Mutational analysis of a minibinder against an Ignisphaera proteasome assembly chaperone family protein

The target was a proteasome assembly chaperone family protein from Ignisphaera, or possibly one domain of it.

Target sequence: MKGYKVNIVKPISFNTKPVLVTGFHGYGAVGYLATRYMVSKLGMELIGFIETPFTVDFTSVEEYGFSKPHEIFAKQLNDIGVIVVLNRVNPERRFISSYVKAFIDIVMNFNVDEVFLIGGLDMRFREGVEEFRWLKTKSSKRELNAPYFIRGAYIVGPLASLILALNEYNIPATTNFSIYRT

Starting binder sequence: MGKKYAIRFIIDDMIDFADVFARENPDKGKELLKILDAILDALDEDDFEAIEEKLKEAKDFVEANMKDGGFLYDSLMALLDEAEEILKEYAE

The predicted pose of the binder on its target:
Amino acid sequence: MKGYKVNIVKPISFNTKPVLVTGFHGYGAVGYLATRYMVSKLGMELIGFIETPFTVDFTSVEEYGFSKPHEIFAKQLNDIGVIVVLNRVNPERRFISSYVKAFIDIVMNFNVDEVFLIGGLDMRFREGVEEFRWLKTKSSKRELNAPYFIRGAYIVGPLASLILALNEYNIPATTNFSIYRT
Amino acid sequence: MGKKYAIRFIIDDMIDFADVFARENPDKGKELLKILDAILDALDEDDFEAIEEKLKEAKDFVEANMKDGGFLYDSLMALLDEAEEILKEYAE
């Protein structure tokens, strides 16, 4: 059966358990733009990609070659190893289960310490002066100085799929929903 | 990566919210999903006039049928507003 698959083309070792950061398109494209900025700002190195189960119909010219829909970047900073999964497009809805499995494989293969997910939240949901809302999986020990995600509100898309899987696999993860104005 | 893809991913999120709505409002939910599917079809054809028309139709539908101001309504309206902004830039 066809599905998303991890392809590591350049092995890397970390001094300590790395963190993994990712995000998707969606409201304000916040997750995608933030992760793309991080890759560029930190000068991160392409180490692999998540192969799509279908023919890709877009690309761009980058310093390392032609871009792919789901790229894996890494960098060992002095104090912390960082992995970014850059999603230039969202995973196909009908293959989301295999995308999630591929993502979990990255977490396990690199012995990731914690996953940080980035999403967006419209200004109309702001209840004060907060810049973001957040949530965590049950294994995370983080407490952030911001309001937790809105009780009873739905999270949809690949972000929701990852949150659920990370929680079920007892992987520490924190999601930041940055307030965005259209 | 382009604005066409950005709009598409917004519509995908709206479909997921519309599915939540449809569980309690099957007839109205099916109608909204039909409009959203038409937007995806228009995107595939690069028919900007149809995209704009169907986005307005979706917005009118949500305002008329989901006006309680709950999370689903606010979420769909936020996504519709953003899709309209992106379409304006994409058409340029």

All structures and effects on binding described here were computational predictions, and none was measured.

(1) Candidate I15Y — predicted effect: unfavorable for binding. In the starting design, which served as the first parent sequence, I15 on binder helix 1 rested against target R93. With tyrosine there, the binder could not be placed reliably on the target, leaving no new contacts to interpret. The larger ring may have fitted poorly beside the arginine. The mutation was not kept.

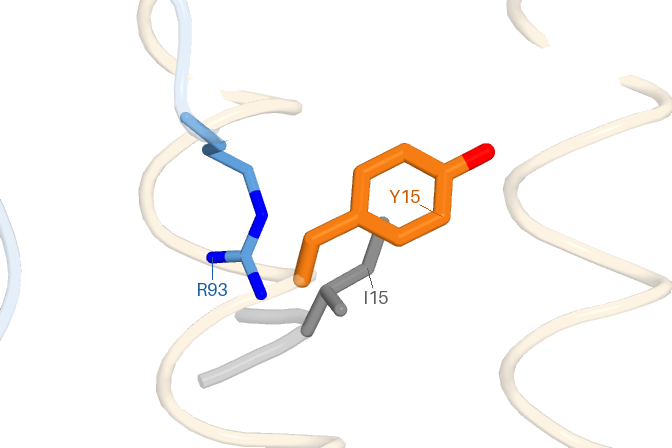
Binder mutation I15Y near target R93, with the old side chain in gray, the new one in orange and the target in blue. In every panel, a dashed line is a polar contact in that particular model; the description keeps to bonds found in a majority of the models.

(2) Summed up in a word, the prediction for D74E was neutral. D74, on binder helix 4, lay against target F125. The longer glutamate preserved that contact and also reached target R124, forming a salt bridge. Binder D81 already paired with this arginine, which may have limited the value of the addition. The parent sequence was retained.

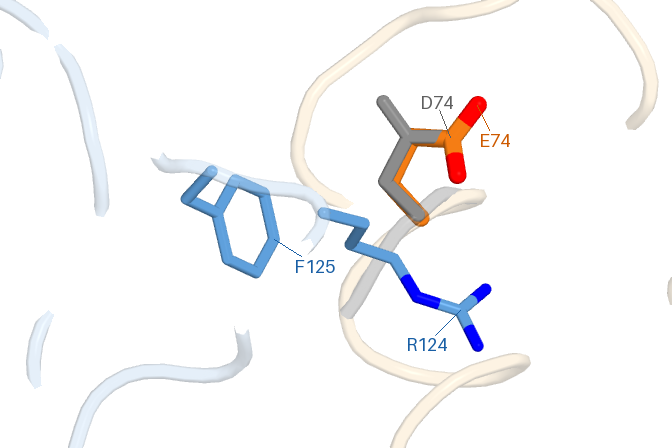
Binder mutation D74E with target R124 and F125.

(3) Predicted binding affinity following D19Y turned out essentially unchanged. D19, on binder helix 1, formed a salt bridge with target R93, whereas tyrosine only grazed it. Binder D12 also lost its contact with R93. The bridge thus appeared dispensable, perhaps because binder D16 offered the arginine another acidic partner. D19 was retained.

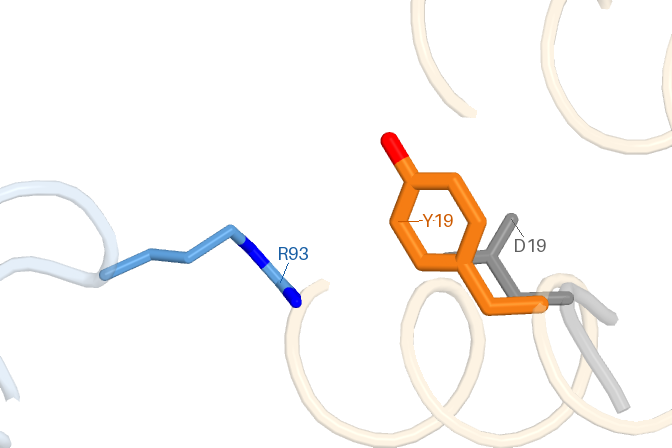
Binder mutation D19Y beside target R93.

(4) Candidate S75L — predicted effect: strongly unfavorable for binding. S75, on binder helix 4, made only glancing contact with target F125, yet the leucine variant yielded no reliable bound arrangement. A small residue can matter for the space it leaves, and leucine may have crowded the approach of this helix. The mutation was discarded.

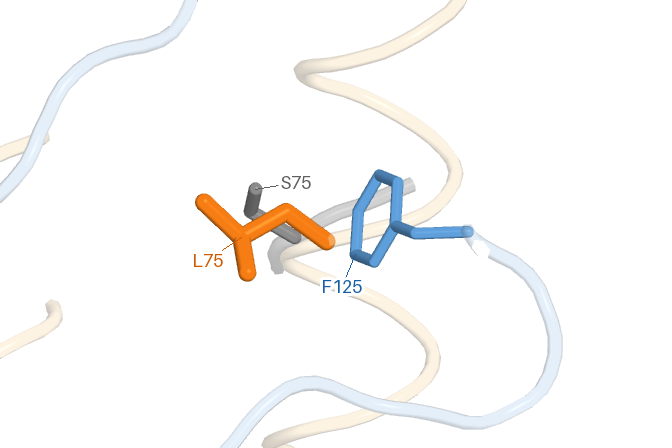
Binder mutation S75L near target F125, with the variant overlaid on the earlier design's pose.

(5) In a word, the computed effect of I10V was neutral. Isoleucine and valine at this position on binder helix 1 both just brushed target G26. Shortening the side chain by a carbon preserved its branched, hydrophobic character and removed no substantial contact. The parent sequence stood.

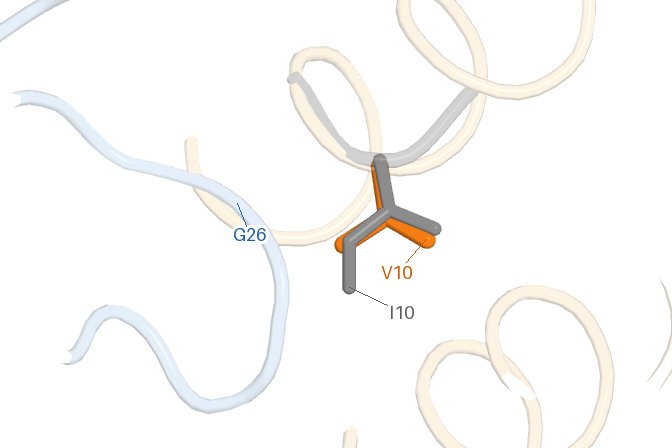
Binder mutation I10V next to target G26.

(6) Modelled affinity following M1F remained about the same. M1, in the binder's N-terminal loop, leaned on target F58, while phenylalanine found no persistent partner on the target. Losing the contact at no evident cost suggested that the terminus contributed little. The mutation was not adopted.

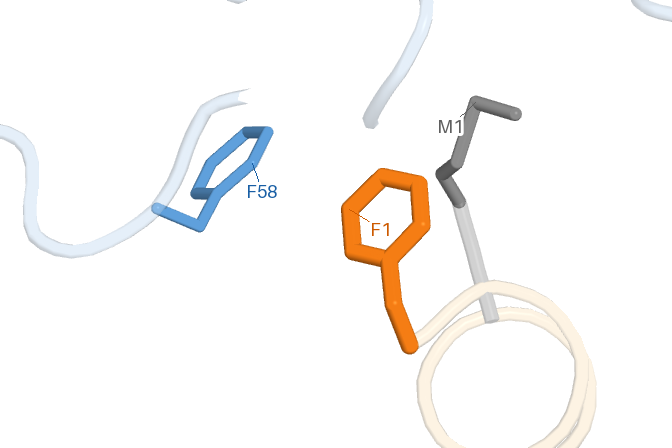
Binder mutation M1F near target F58, with the old binder overlaid on the new pose.

(7) Candidate M1A/D12M/D16E — predicted effect: strongly unfavorable for binding. In the parent sequence, M1 touched target F58 and D12, on helix 1, lay against target R93. A turn further along, D16 formed a salt bridge with R93, contacted target V156 and hydrogen-bonded to the backbone of target G157. The variant gave no dependable complex. Removing a charge near R93 while lengthening a closely fitted aspartate could have disrupted this network, but no mutation could be blamed individually. None was kept.

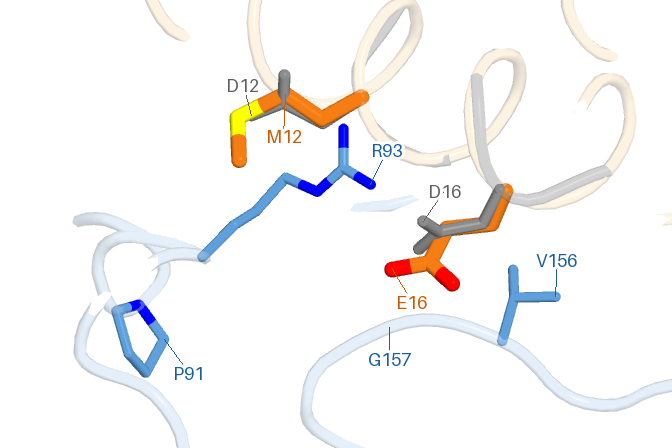
Binder mutations D16E and D12M with target P91, R93, V156 and G157, with the variant overlaid on the earlier design's pose.

(8) Put briefly, the prediction for A78Y was much worse. A78, on binder helix 4, nestled among target Y27, D122 and R124. With tyrosine, the binding mode became uncertain. A site that closely surrounded a methyl group probably had no room for a phenol ring. Alanine was retained.

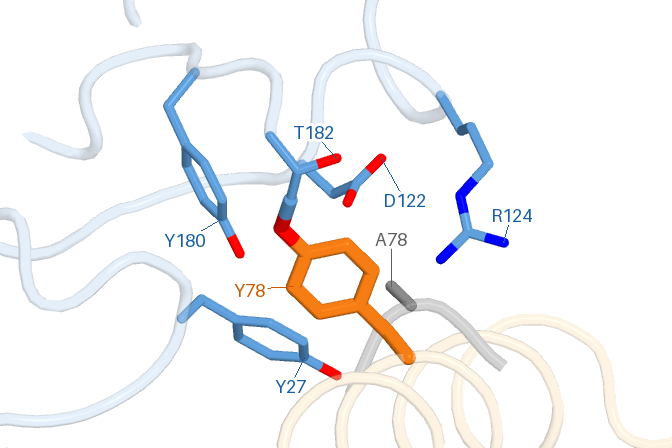
Binder mutation A78Y among target Y27, D122, R124, Y180 and T182.

(9) Predicted binding affinity following F71Y turned out higher. F71, on binder helix 4, contacted target F125, A153 and Y154. Tyrosine kept F125 and A153, gave up Y154 and reached I150 and G152 in the same target loop. Its hydroxyl may have suited the polar backbone of this loop better than a wholly nonpolar side chain did, although no hydrogen bond was identified. The F71Y variant became the parent sequence.

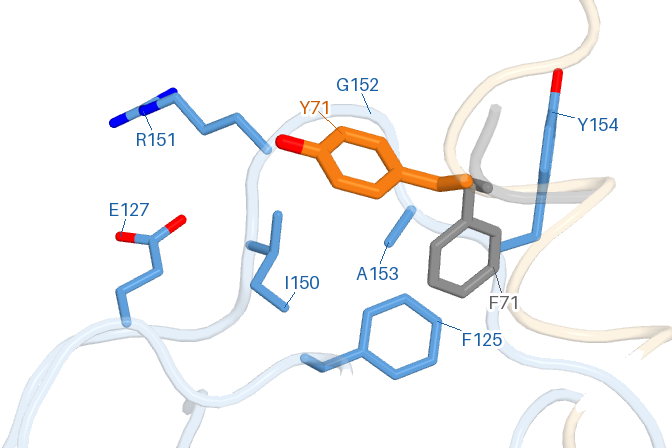
Binder mutation F71Y with target F125, E127 and I150 through Y154.

(10) Candidate F9M/Y71W/M77V — predicted effect: strongly unfavorable for binding. On binder helix 1, methionine kept the contacts of F9 with target H25 and N90 but lost V89. On helix 4, tryptophan kept target G152 and A153 but lost F125 and I150, while residue 77 remained at the fringe of target R124. Binder Y5 gained a contact with H25 and a hydrogen bond to the N90 backbone. The lost packing may have outweighed these gains, though the separate contributions were unresolved. The parent sequence was unchanged.

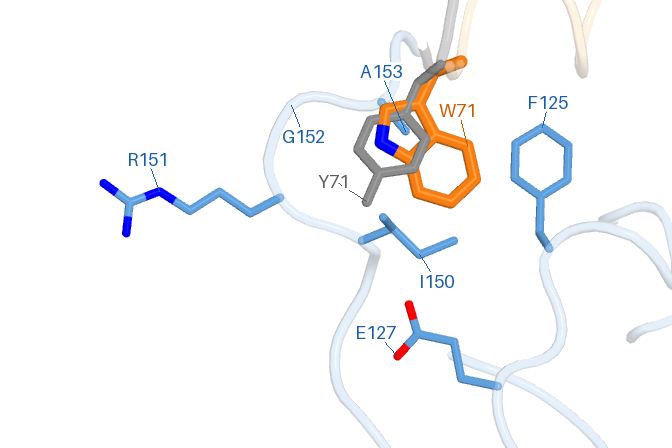
Binder mutation Y71W with target F125, E127 and I150 through A153.

(11) The one-word summary of A6H, as modelled, was neutral. A6, on binder helix 1, scarcely reached target H25. Histidine settled against target H25 and A29, and binder E85 picked up a contact with target T182. The site evidently had room for a ring, but the added contacts brought no clear benefit, and the mutation was not kept.

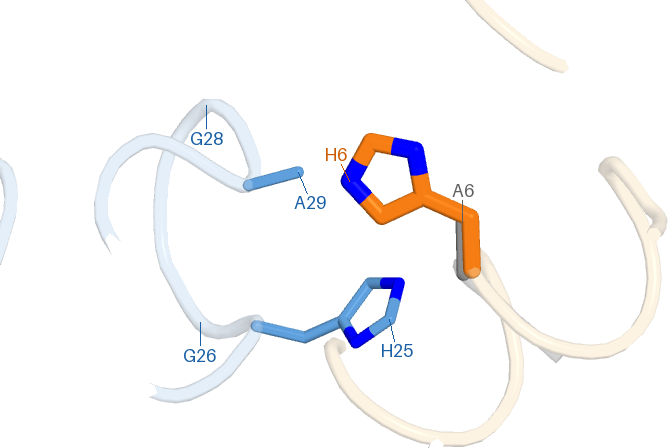
Binder mutation A6H with target H25, G26, G28 and A29.

(12) Computed affinity following F9A came out about the same. F9, on binder helix 1, spanned target H25, V89 and N90, whereas alanine touched only H25. Despite its broader footprint, the ring seemed to make little net contribution in this parent sequence. The mutation was not adopted.

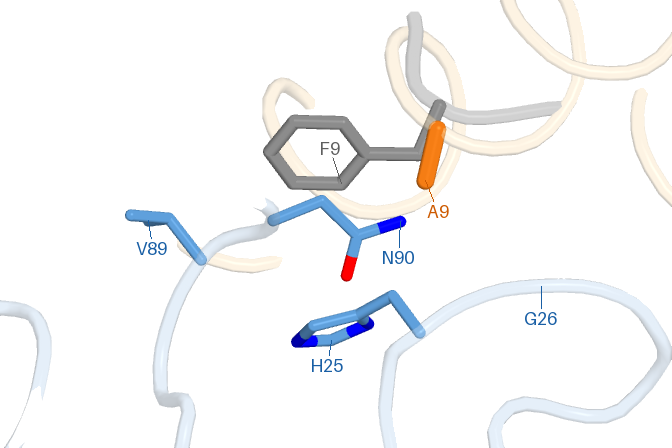
Binder mutation F9A with target H25, G26, V89 and N90.

(13) Candidate Y71T — predicted effect: neutral for binding. On binder helix 4, threonine maintained contact with target F125 and A153 but lost I150 and G152. Those lost contacts were therefore unlikely to be the whole explanation for the benefit of F71Y. Threonine and tyrosine both combine a hydroxyl with nonpolar surface, which may have mattered more than aromaticity. Y71 was retained.

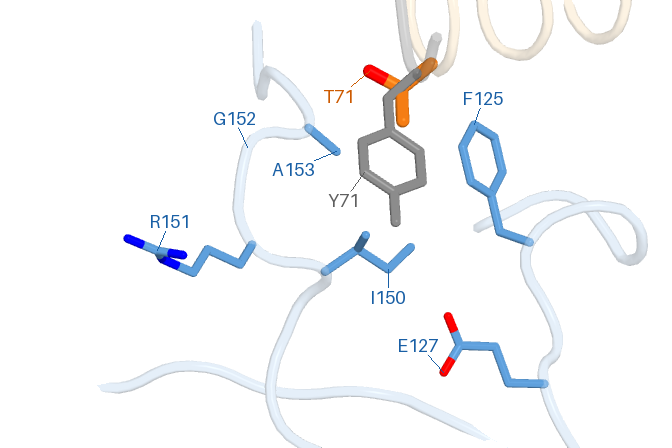
Binder mutation Y71T with target F125, E127 and I150 through A153.

(14) In a word, the prediction for Y5V/V20I/M77D was better. On binder helix 1, Y5 only skimmed target D57, F58 and V89 in the parent sequence, while valine sat against target H25. I20, like V20, contacted target Y154. On helix 4, D77 turned the marginal contact of methionine with target R124 into close packing and a salt bridge. Binder D74 also gained a bridge to R124, and A78 lost contact with it. Better charge pairing and closer hydrophobic packing were both plausible causes, but no mutation was tested alone. All three were carried into the new parent sequence.

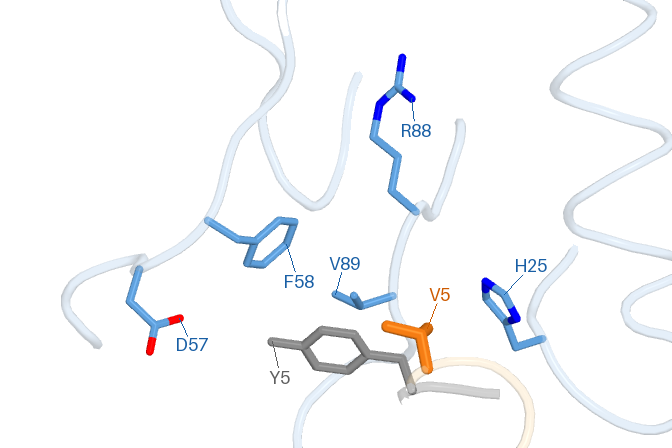
Binder mutation Y5V with target H25, D57, F58, R88 and V89.

(15) Predicted binding affinity following F9A, now in the updated parent sequence, turned out higher. Alanine on binder helix 1 again kept target H25 and relinquished V89 and N90, but this time binder V5 gained contact with V89. Binder D12 also exchanged a backbone hydrogen bond with target R93 for a packing contact. Because F9A had been neutral in candidate 12, its benefit appeared to depend on the intervening mutations, possibly because removing the ring let the nearby valine settle closer to the target. F9A was carried forward.

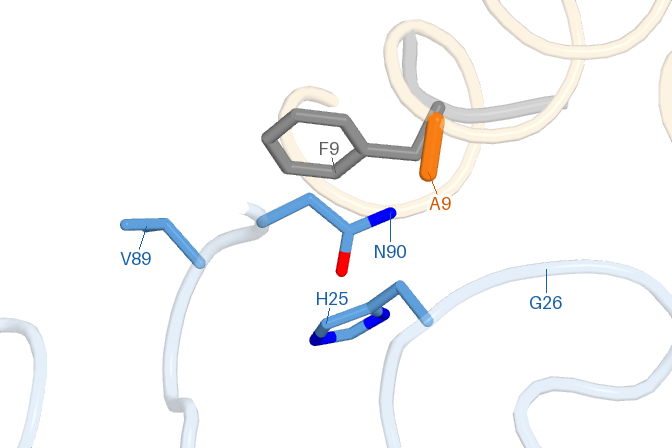
Binder mutation F9A beside target H25, G26, V89 and N90.

(16) Candidate L32A — predicted effect: neutral for binding. Neither residue at this position on binder helix 2 made a lasting contact with the target. Elsewhere, binder E82 gained contact with target T182, and binder D19 lost its salt bridge to target R93. These shifts were presumably indirect. The parent sequence was retained.

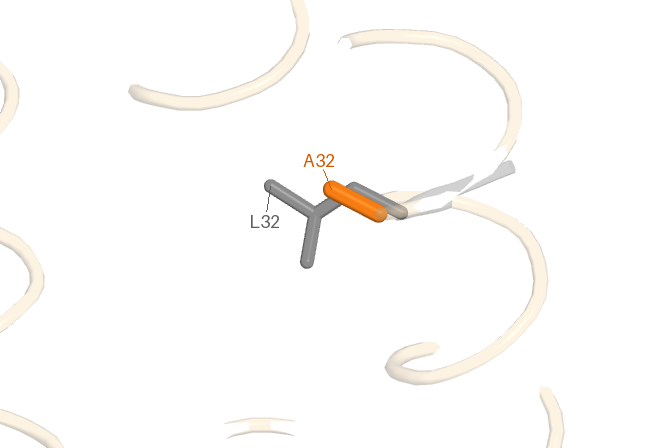
Binder mutation L32A, with no target residue near enough to be shown.

(17) Reduced to a word, the prediction for A6H in the current parent sequence was neutral. Where alanine on binder helix 1 had only grazed target H25, histidine contacted target H25, G28 and A29 and hydrogen-bonded to the backbone of G26 and A29. Binder I10 and E82 also gained contacts with target G26 and T182, respectively. The contacts did not explain the lack of benefit, although the cost of stripping water from polar groups may have offset the new bonds. A6 was retained.

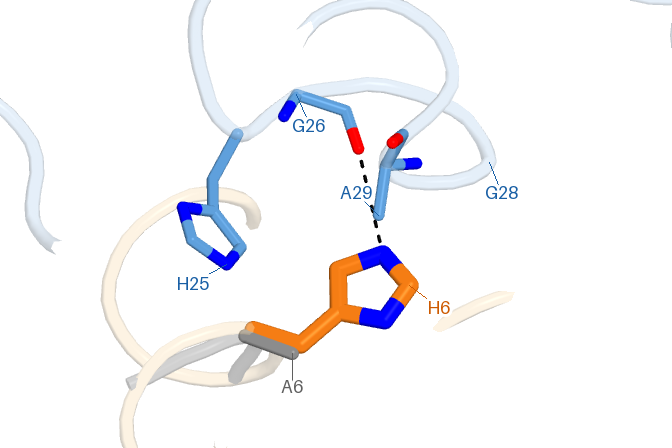
Binder mutation A6H beside target H25, G26, G28 and A29.

(18) Expected affinity following R8K was essentially unchanged. R8, on binder helix 1, had no stable partner on the target, whereas lysine formed a salt bridge with target E92. Ion pairs at the edge of an interface compete with water and often add little, as may have happened here. The mutation was not kept.

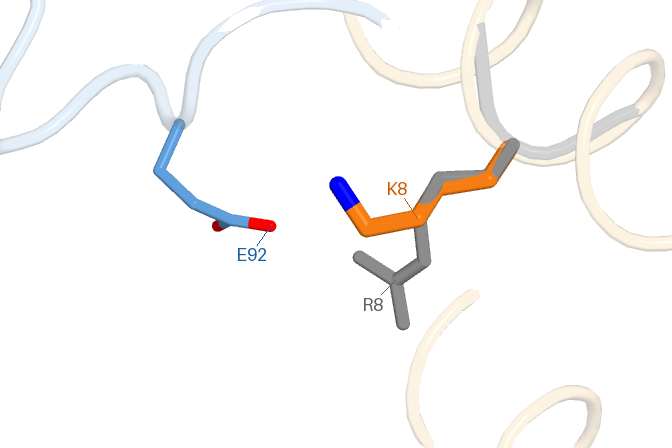
Binder mutation R8K with target E92.

The best design overall was candidate 15, which carried Y5V/F9A/V20I/F71Y/M77D and was predicted to bind far better than the starting design, with a confidently modelled interface.

Final binder sequence: MGKKVAIRAIIDDMIDFADIFARENPDKGKELLKILDAILDALDEDDFEAIEEKLKEAKDFVEANMKDGGYLYDSLDALLDEAEEILKEYAE

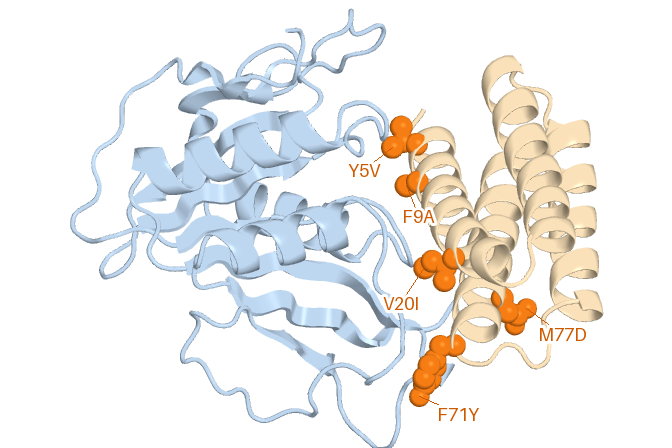
The whole final complex, with the target in pale blue, the binder in pale orange and the side chains that differ from the start as orange spheres.

Overall, the predictions favored a binder whose helices 1 and 4 offered acidic groups to the target's arginines and suitably sized nonpolar groups to its loops. On helix 1, D12, D16 and D19 gathered around target R93, with D16 also bonding to the target G157 backbone, although D19 was replaceable. Binder D13, F17 and I20, together with L72 from helix 4, covered target Y154 and V156. Near target H25 and V89, the favored design had the compact residues V5 and A9, with alanine helping only after Y5V/V20I/M77D.

On helix 4, the favored arrangement placed D74, D77 and D81 around target R124, set A78, L79 and E82 against target Y27, and brought E85 to target T182. At binder position 71, beside target F125 and A153, tyrosine was preferred to phenylalanine, and threonine served about as well as tyrosine. The predictions argued against greater bulk at binder position 15 and especially at 75 and 78, and against the combinations M1A/D12M/D16E and F9M/Y71W/M77V. The extra hydrogen bonds or salt bridges from A6H, R8K or D74E were tolerated, but were not enough to improve predicted binding.